The target was methylglyoxal synthase: MKIAIIAHDGTKDRLRGFIQSKLDVISNHTIVCTKSTSKIVKEFDLDVTAVESGPLGGDAQIAAQIVSNEIEAVLFLRDPLGKHPHEPDINMLLRLCDVYQVPLATNFKTAEILLNHFKSL

The starting nanobody, numbered sequentially along its chain, was: QLQLVESGGGLVQPGGSLRLSCEASGFTYGILLTGWYRQAPGKQRELVAFIVGDAIAAYADSVKGRFTISRDNAKNTVYLQMNSLRPEDTAIYYCATIVRDYGSGGRYYSYWGKGTPVTVSS

Predicted complex (target, then binder):
């Protein structure tokens, strides 16, 4: 199973620090991420699958993987005061994660709690 | 073979409405979501909306509040209700799916319809 990471450009430095601090957990998982997020995640020599920007786009690709039970957690790391025109619809992600019972973290603190749980398994 | 057939396009005046239909036929096993995309002349194809399951939908910002995507599973049909149409909505509208092909090691594929043209002009 995979961890999906979606992060806005305004969170790049914080994402790097977060990955660094949780590398021992993250390195044991396959990472699915948007193309822009993958540039940061790949700095850490992780097993990364960047979603295709093909005919249906990255948002639809992540949704398809949630529906097919391939995603064990979603980390949607955003600047709540930011303006990001290519942001996936958070309401759609909330509904998908509720229906398919996939843990969703919308901030770094919740993401930390989720990853600490995976570490204890 | 999975086939997608769009219908319901046409010429409409600004402020008008159209309902597009996307009927799926053939082997529909493995369809995970269905979406509508559009391409205006000289522009890149862009997402309009997609639906997962019966009611989980995402919309482009430019159409939120005006367009509604829905599904009728009994007819294997996905609809796009387009209200308050504007000239900038003029495009060829394509239905597309993401399919998981379990016979190909569980890979994801996209299937596209041929498109249905929509023209919004006075």
């Amino acid at each position: 199973m995979k961890i999906a990471i979606i992060a806005h450009d305004g969170t790049k430095d914080r994402l790097r620090g977060f990955i660094q601090s949780k590398l021992d957990v993250i390195s044991n998982h396959t990472i699915v991420c948007t193309k822009s997020t993958s540039k940061i995640v790949k700095e850490f020599d992780l097993d990364v699958t960047a979603v295709e920007s093909g005919p249906l786009g990255g948002d639809a690709q992540i949704a398809a993987q949630i529906v097919s039970n391939e995603i064990e957690a979603v980390l949607f790391l955003r600047d709540p005061l930011g303006k990001h025109p290519h942001e996936p619809d958070i309401n759609m992600l909330l509904r998908l994660c509720d229906v398919y019972q996939v843990p969703l973290a919308t901030n770094f603190k919740t993401a930390e709690i989720l990853l600490n749980h995976f570490k204890s398994l | 073979q999975l086939q997608l057939v769009e219908s319901g396009g046409g010429l409409v005046q600004p402020g008008g409405s159209l309902r597009l239909s996307c009927e799926a036929s053939g082997f529909t096993y493995g369809i995970l979501l269905t979406g509508w995309y559009r391409q205006a002349p000289g522009k890149q194809r862009e997402l309009v909306a997609f639906i997962v399951g019966d009611a989980i939908a995402a919309y482009a910002d430019s159409v939120k509040g005006r367009f509604t995507i829905s599904r009728d599973n009994a007819k294997n049909t996905v609809y796009l209700q387009m209200n308050s149409l504007r000239p900038e909505d003029t495009a060829i509208y394509y239905c597309a799916t993401i399919v998981r092909d379990y016979g190909s090691g569980g890979r994801y594929y996209s299937y596209w319809g041929k498109g249905t043209p929509v023209t919004v002009s006075s």

All structures were computer models of binder and target together, and all binding outcomes were predictions rather than measurements.

## Mutant 1

With L32V/A58M/S110I, the binder's hold on the target was predicted to tighten, and this mutant became the parent sequence. In CDR1, Val32 kept the contact with target Ala64. In CDR2, the longer Met58 reached target Arg95 and Leu96, whereas alanine had touched Met92. In CDR3, Ile110 packed against target Gly57, replacing a serine that only grazed Pro55 and Leu56. The binder also shifted, bringing its framework Gln44 and Arg45 against target Pro55 and costing its Tyr37 a hydrogen bond to the target's Leu56 backbone. No single mutation could be credited.

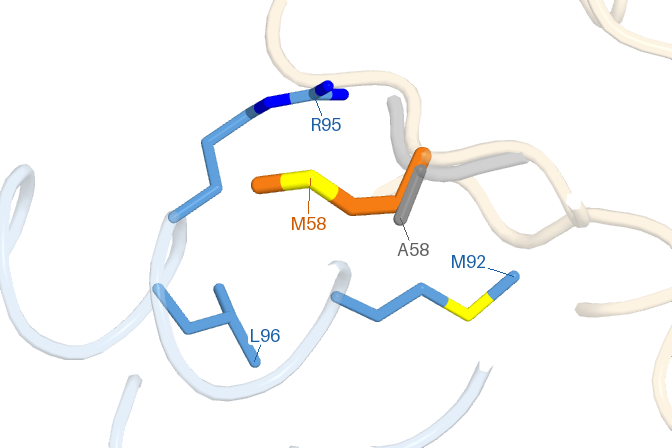
A58M near target Met92, Arg95 and Leu96, with the old binder overlaid on the new pose (old side chain gray, new orange, target residues blue). Only one of the repeated predictions is pictured each time, with dashes for its possible hydrogen bonds; the text follows the consensus of the predictions, so the two can differ.

## Mutant 2

Predicted binding with V32W/I110Y worsened sharply. The parent's Val32 and Ile110 lay against target Ala64 and Gly57, and the mutant could not be placed reliably. Such small target residues allow a close approach, which may have left too little room for one or both aromatic side chains.

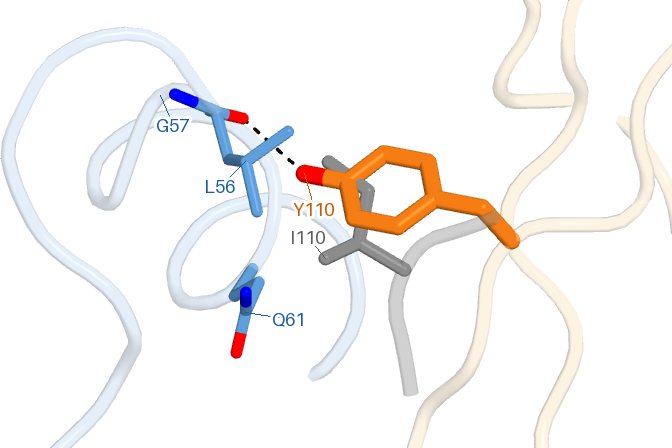
I110Y beside target Leu56, Gly57 and Gln61.

## Mutant 3

L33W/Y108H/I110T was expected to leave the binder far less able to bind. In the parent, Leu33 packed against target Ala63 and Ala64, and Ile110 against target Gly57. Binder Tyr108 lay across target Ala64, Gln65 and Glu70, hydrogen bonding to Ser68 and Glu70. No dependable complex emerged, so crowding at 33 could not be distinguished from lost packing in CDR3.

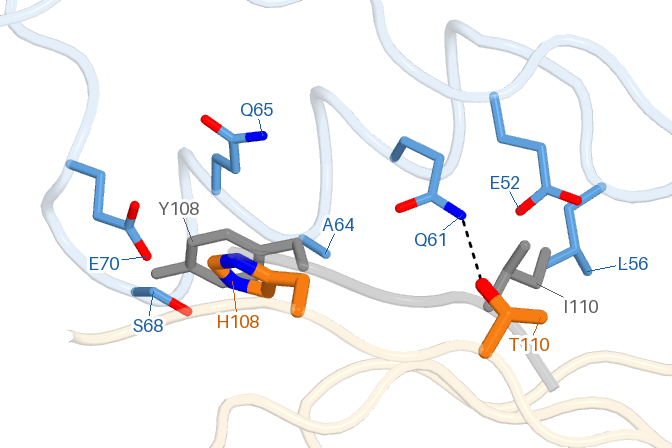
Y108H/I110T with target Leu56, Gln61, Ala64, Gln65, Ser68 and Glu70.

## Mutant 4

For I98R/Y108W, the prediction was much weaker binding than the parent sequence, with no reliable pose. Binder Ile98 had covered target Ala60, Gln61 and Ala64, a helical patch with no negative charge to offset a buried arginine. Tryptophan may also have been too large for the site of binder Tyr108.

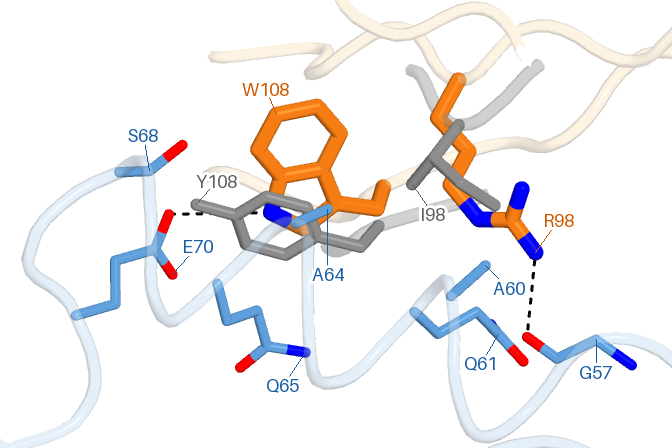
I98R/Y108W with target Ala60, Gln61, Ala64, Gln65, Ser68 and Glu70.

## Mutant 5

With F50E/Y59F/I110T, computed binding deteriorated greatly versus the parent sequence, and the binder's placement became uncertain. Its Phe50 had occupied a hydrophobic patch of target Ala63, Met92 and Leu96, where burying glutamate would probably be costly. Binder Tyr59 had only brushed target Met92 and Arg95, but its mutation and the loss of Ile110 could also have contributed.

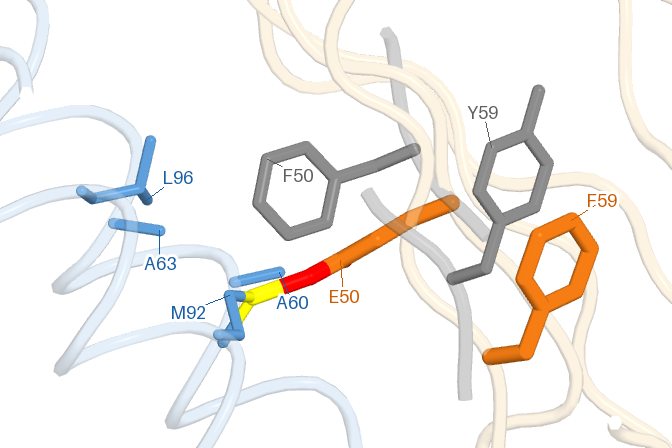
F50E/Y59F near target Ala60, Ala63, Met92 and Leu96.

## Mutant 6

With R100K present, the modeled hold on the target tightened, and the mutation was carried forward. Both arginine and lysine at this CDR3 position formed a salt bridge with target Glu70. The charge pairing was preserved, but the contacts did not explain the gain.

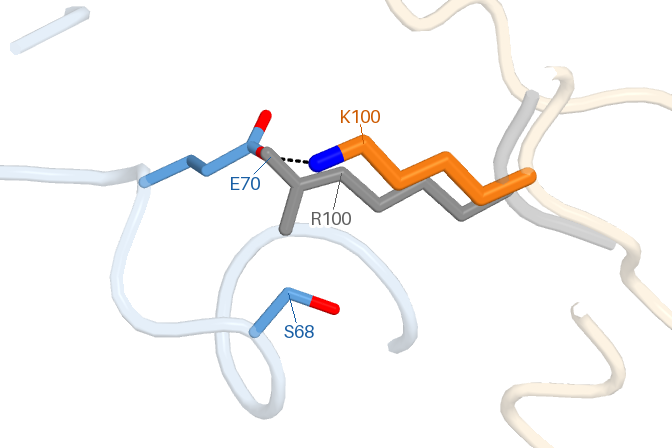
R100K beside target Ser68 and Glu70.

## Mutant 7

Predicted binding with V32W/F50Y/Y59G worsened. Binder Trp32 lost valine's contact with target Ala64, and Gly59 lost tyrosine's marginal contacts. Binder Tyr50 kept target Met92 and Leu96 but not Ala63, perhaps because its hydroxyl suited that nonpolar patch poorly. In the framework, Leu47 gained target Pro88 and Asp89, while Tyr37 lost its packing on target Gly57 and Ala60 and its hydrogen bond to Asp59.

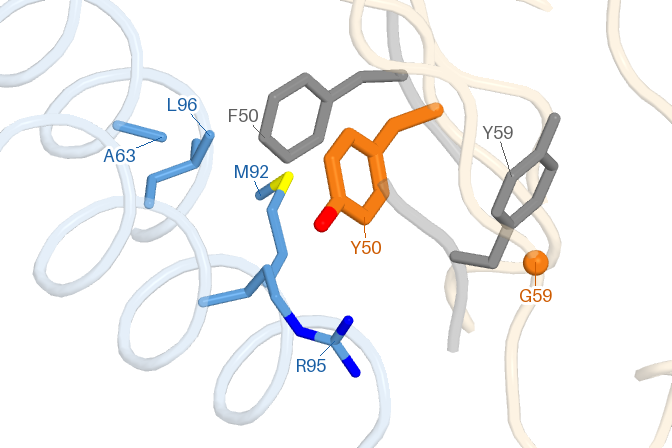
F50Y/Y59G with target Ala63, Met92, Arg95 and Leu96.

## Mutant 8

The G53N/I98V mutant was predicted to be better able to bind and became the parent sequence. Binder position 53 made no stable contact before or after. The smaller Val98 retained target Ala60, Gln61 and Ala64, and binder Ile110 now reached Gln61 too. Trimming position 98 may have let CDR3 settle closer, although that mutation was not tested alone.

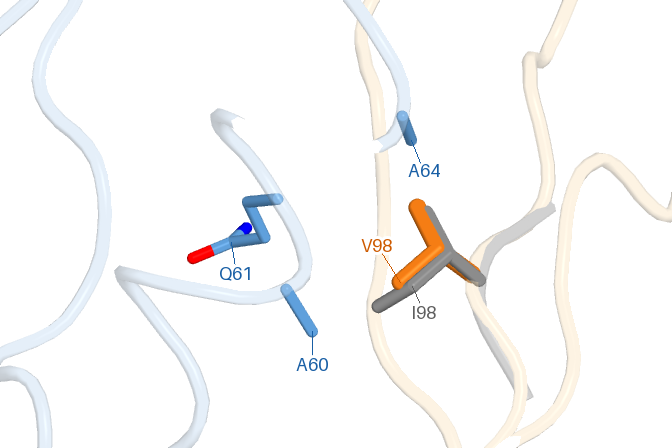
I98V against target Ala60, Gln61 and Ala64.

## Mutant 9

For Y109H, predicted binding was essentially unchanged, and the parent sequence was retained. Either ring at this CDR3 position only skimmed target Gln61, consistent with a minor role at the interface.

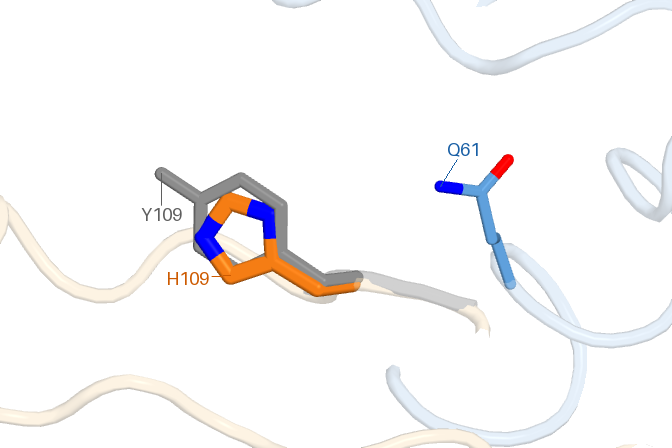
Y109H near target Gln61.

## Mutant 10

With L33W/Y108R, modeled binding deteriorated severely versus the parent sequence, leaving no credible pose. Tryptophan may not have fitted where binder Leu33 met target Ala63 and Ala64. Arginine at 108 could in principle pair with target Glu70, but it removed the ring that had covered target Ala64 and Gln65.

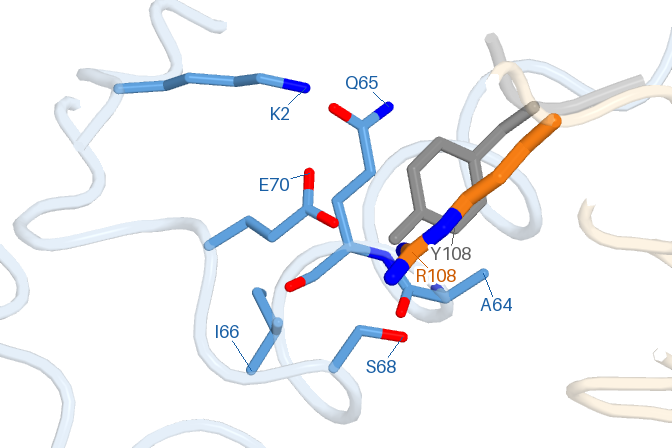
Y108R overlaid on the earlier design's pose, with target Lys2, Ala64, Gln65, Ser68 and Glu70.

## Mutant 11

With F50Y/K100F/I110D, the binder's hold was expected to loosen greatly, and no trustworthy complex was obtained. K100F removed the charge that paired with target Glu70, I110D put a carboxylate where isoleucine had packed on target Gly57 and Gln61, and F50Y added a hydroxyl at the hydrophobic patch. Any of these could have contributed.

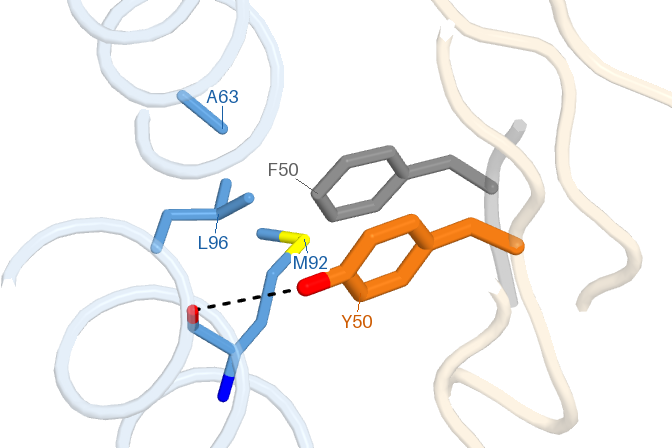
F50Y beside target Ala63, Met92 and Leu96.

## Mutant 12

Computed binding with L33S/I56W worsened drastically, and the pose could not be established. Small, polar serine probably sacrificed the packing of binder Leu33 on target Ala63 and Ala64. Tryptophan added considerable bulk in CDR2, where Ile56 had touched target Tyr100.

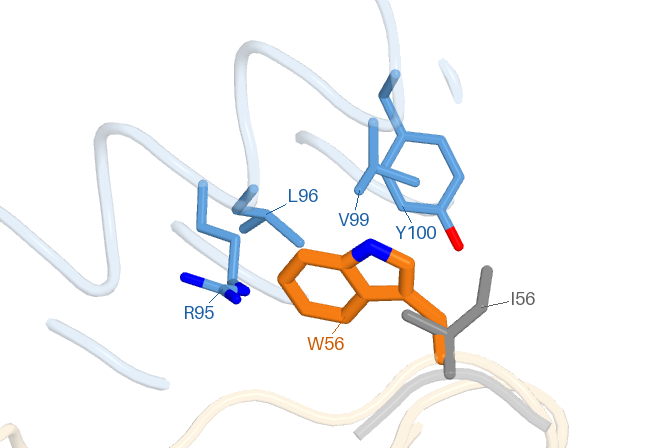
I56W overlaid on the earlier design's pose, with target Arg95, Leu96, Val99 and Tyr100.

## Mutant 13

V52A/G103R/Y108F was predicted to leave the binder better able to bind and became the parent sequence. Binder Ala52 still touched target Val67, and position 103 remained without a stable contact. Binder Phe108 gave up the hydrogen bonds to target Ser68 and Glu70 but packed against both, as well as Ala64 and Gln65, and kept its backbone hydrogen bond to Gln61. The hydroxyl therefore appeared dispensable in this combination. Binder Val32, Asp54 and Ile56 gained contacts with target Val67, Tyr100 and Val99, respectively, suggesting a closer fit that could not be assigned to one mutation.

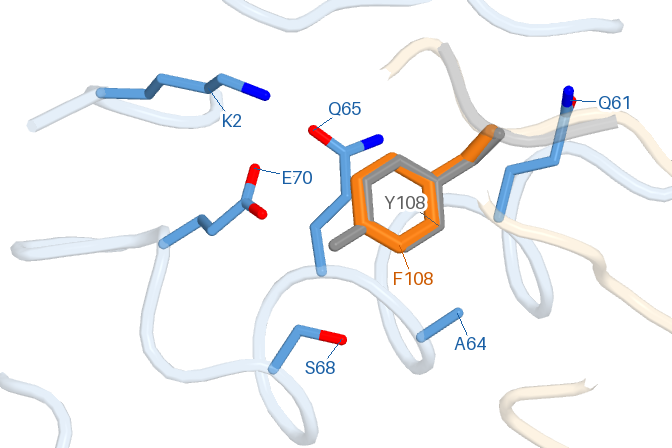
Y108F with target Lys2, Gln61, Ala64, Gln65, Ser68 and Glu70.

## Mutant 14

For Y59M/F108Q/I110H, the prediction was far weaker binding than the parent sequence, without a reliable placement. Binder Tyr59 had hydrogen bonded to target Arg95 through its backbone, which methionine could in principle also do. A likelier cause was the replacement of binder Phe108 and Ile110, both nonpolar packing residues, with more polar ones.

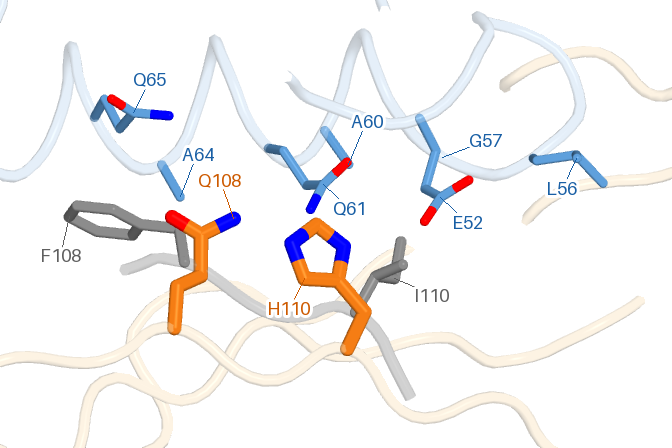
F108Q/I110H overlaid on the earlier design's pose, with target Leu56, Gly57, Gln61, Ala64 and Gln65.

## Mutant 15

With I56W alone, predicted binding deteriorated steeply versus the parent sequence. Binder Trp56 kept isoleucine's contacts with target Val99 and Tyr100 and added Leu96. However, framework Tyr37 lost its hydrogen bonds to target Asp59 and the Ala60 backbone, along with its packing on Ala60. The larger side chain may have gained local contact by unseating another part of the interface.

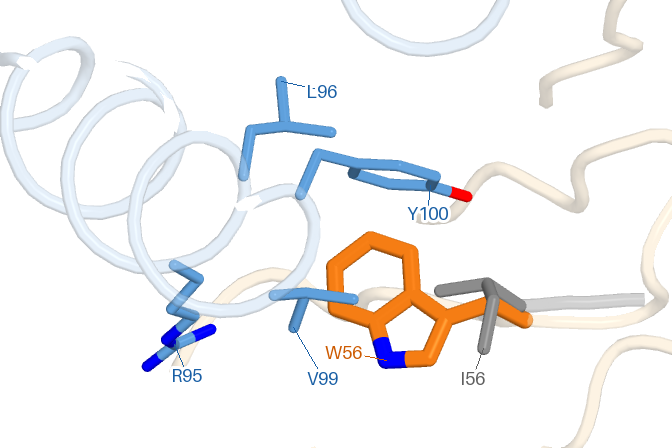
I56W against target Arg95, Leu96, Val99 and Tyr100.

## Final design and target preferences

Mutant 13 was the best design and was predicted to bind far better than the starting nanobody. It carried L32V/V52A/G53N/A58M/I98V/R100K/G103R/Y108F/S110I.

Its sequence was: QLQLVESGGGLVQPGGSLRLSCEASGFTYGIVLTGWYRQAPGKQRELVAFIANDAIAMYADSVKGRFTISRDNAKNTVYLQMNSLRPEDTAIYYCATVVKDYRSGGRFYIYWGKGTPVTVSS

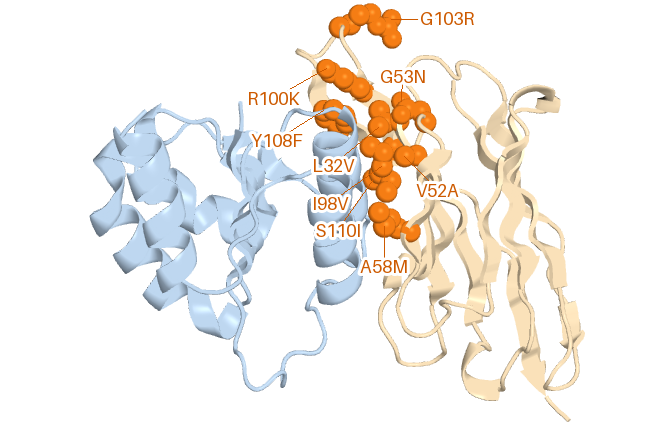
The final complex, with the target pale blue, the binder pale orange and side chains differing from the start as orange spheres.

The predictions favored a compact, largely nonpolar binding surface. Binder Val32, Leu33, Ala52 and Val98 covered the target helix from Ala60 to Val67, flanked by an aromatic ring at binder position 108 and isoleucine at 110. Binder Phe50, Ile56 and Met58 supplied hydrophobic packing along the target helix from Met92 to Tyr100. Polar anchors included a positive residue at binder position 100, preferably lysine, opposite target Glu70, and framework Tyr37 hydrogen bonded to target Asp59 and Ala60.

The predictions disfavored tryptophan at binder position 56. They also went against tryptophan at 32, 33 or 108 and more polar or charged replacements at 33, 50, 98, 108 or 110, although those mutations were tested only in combinations.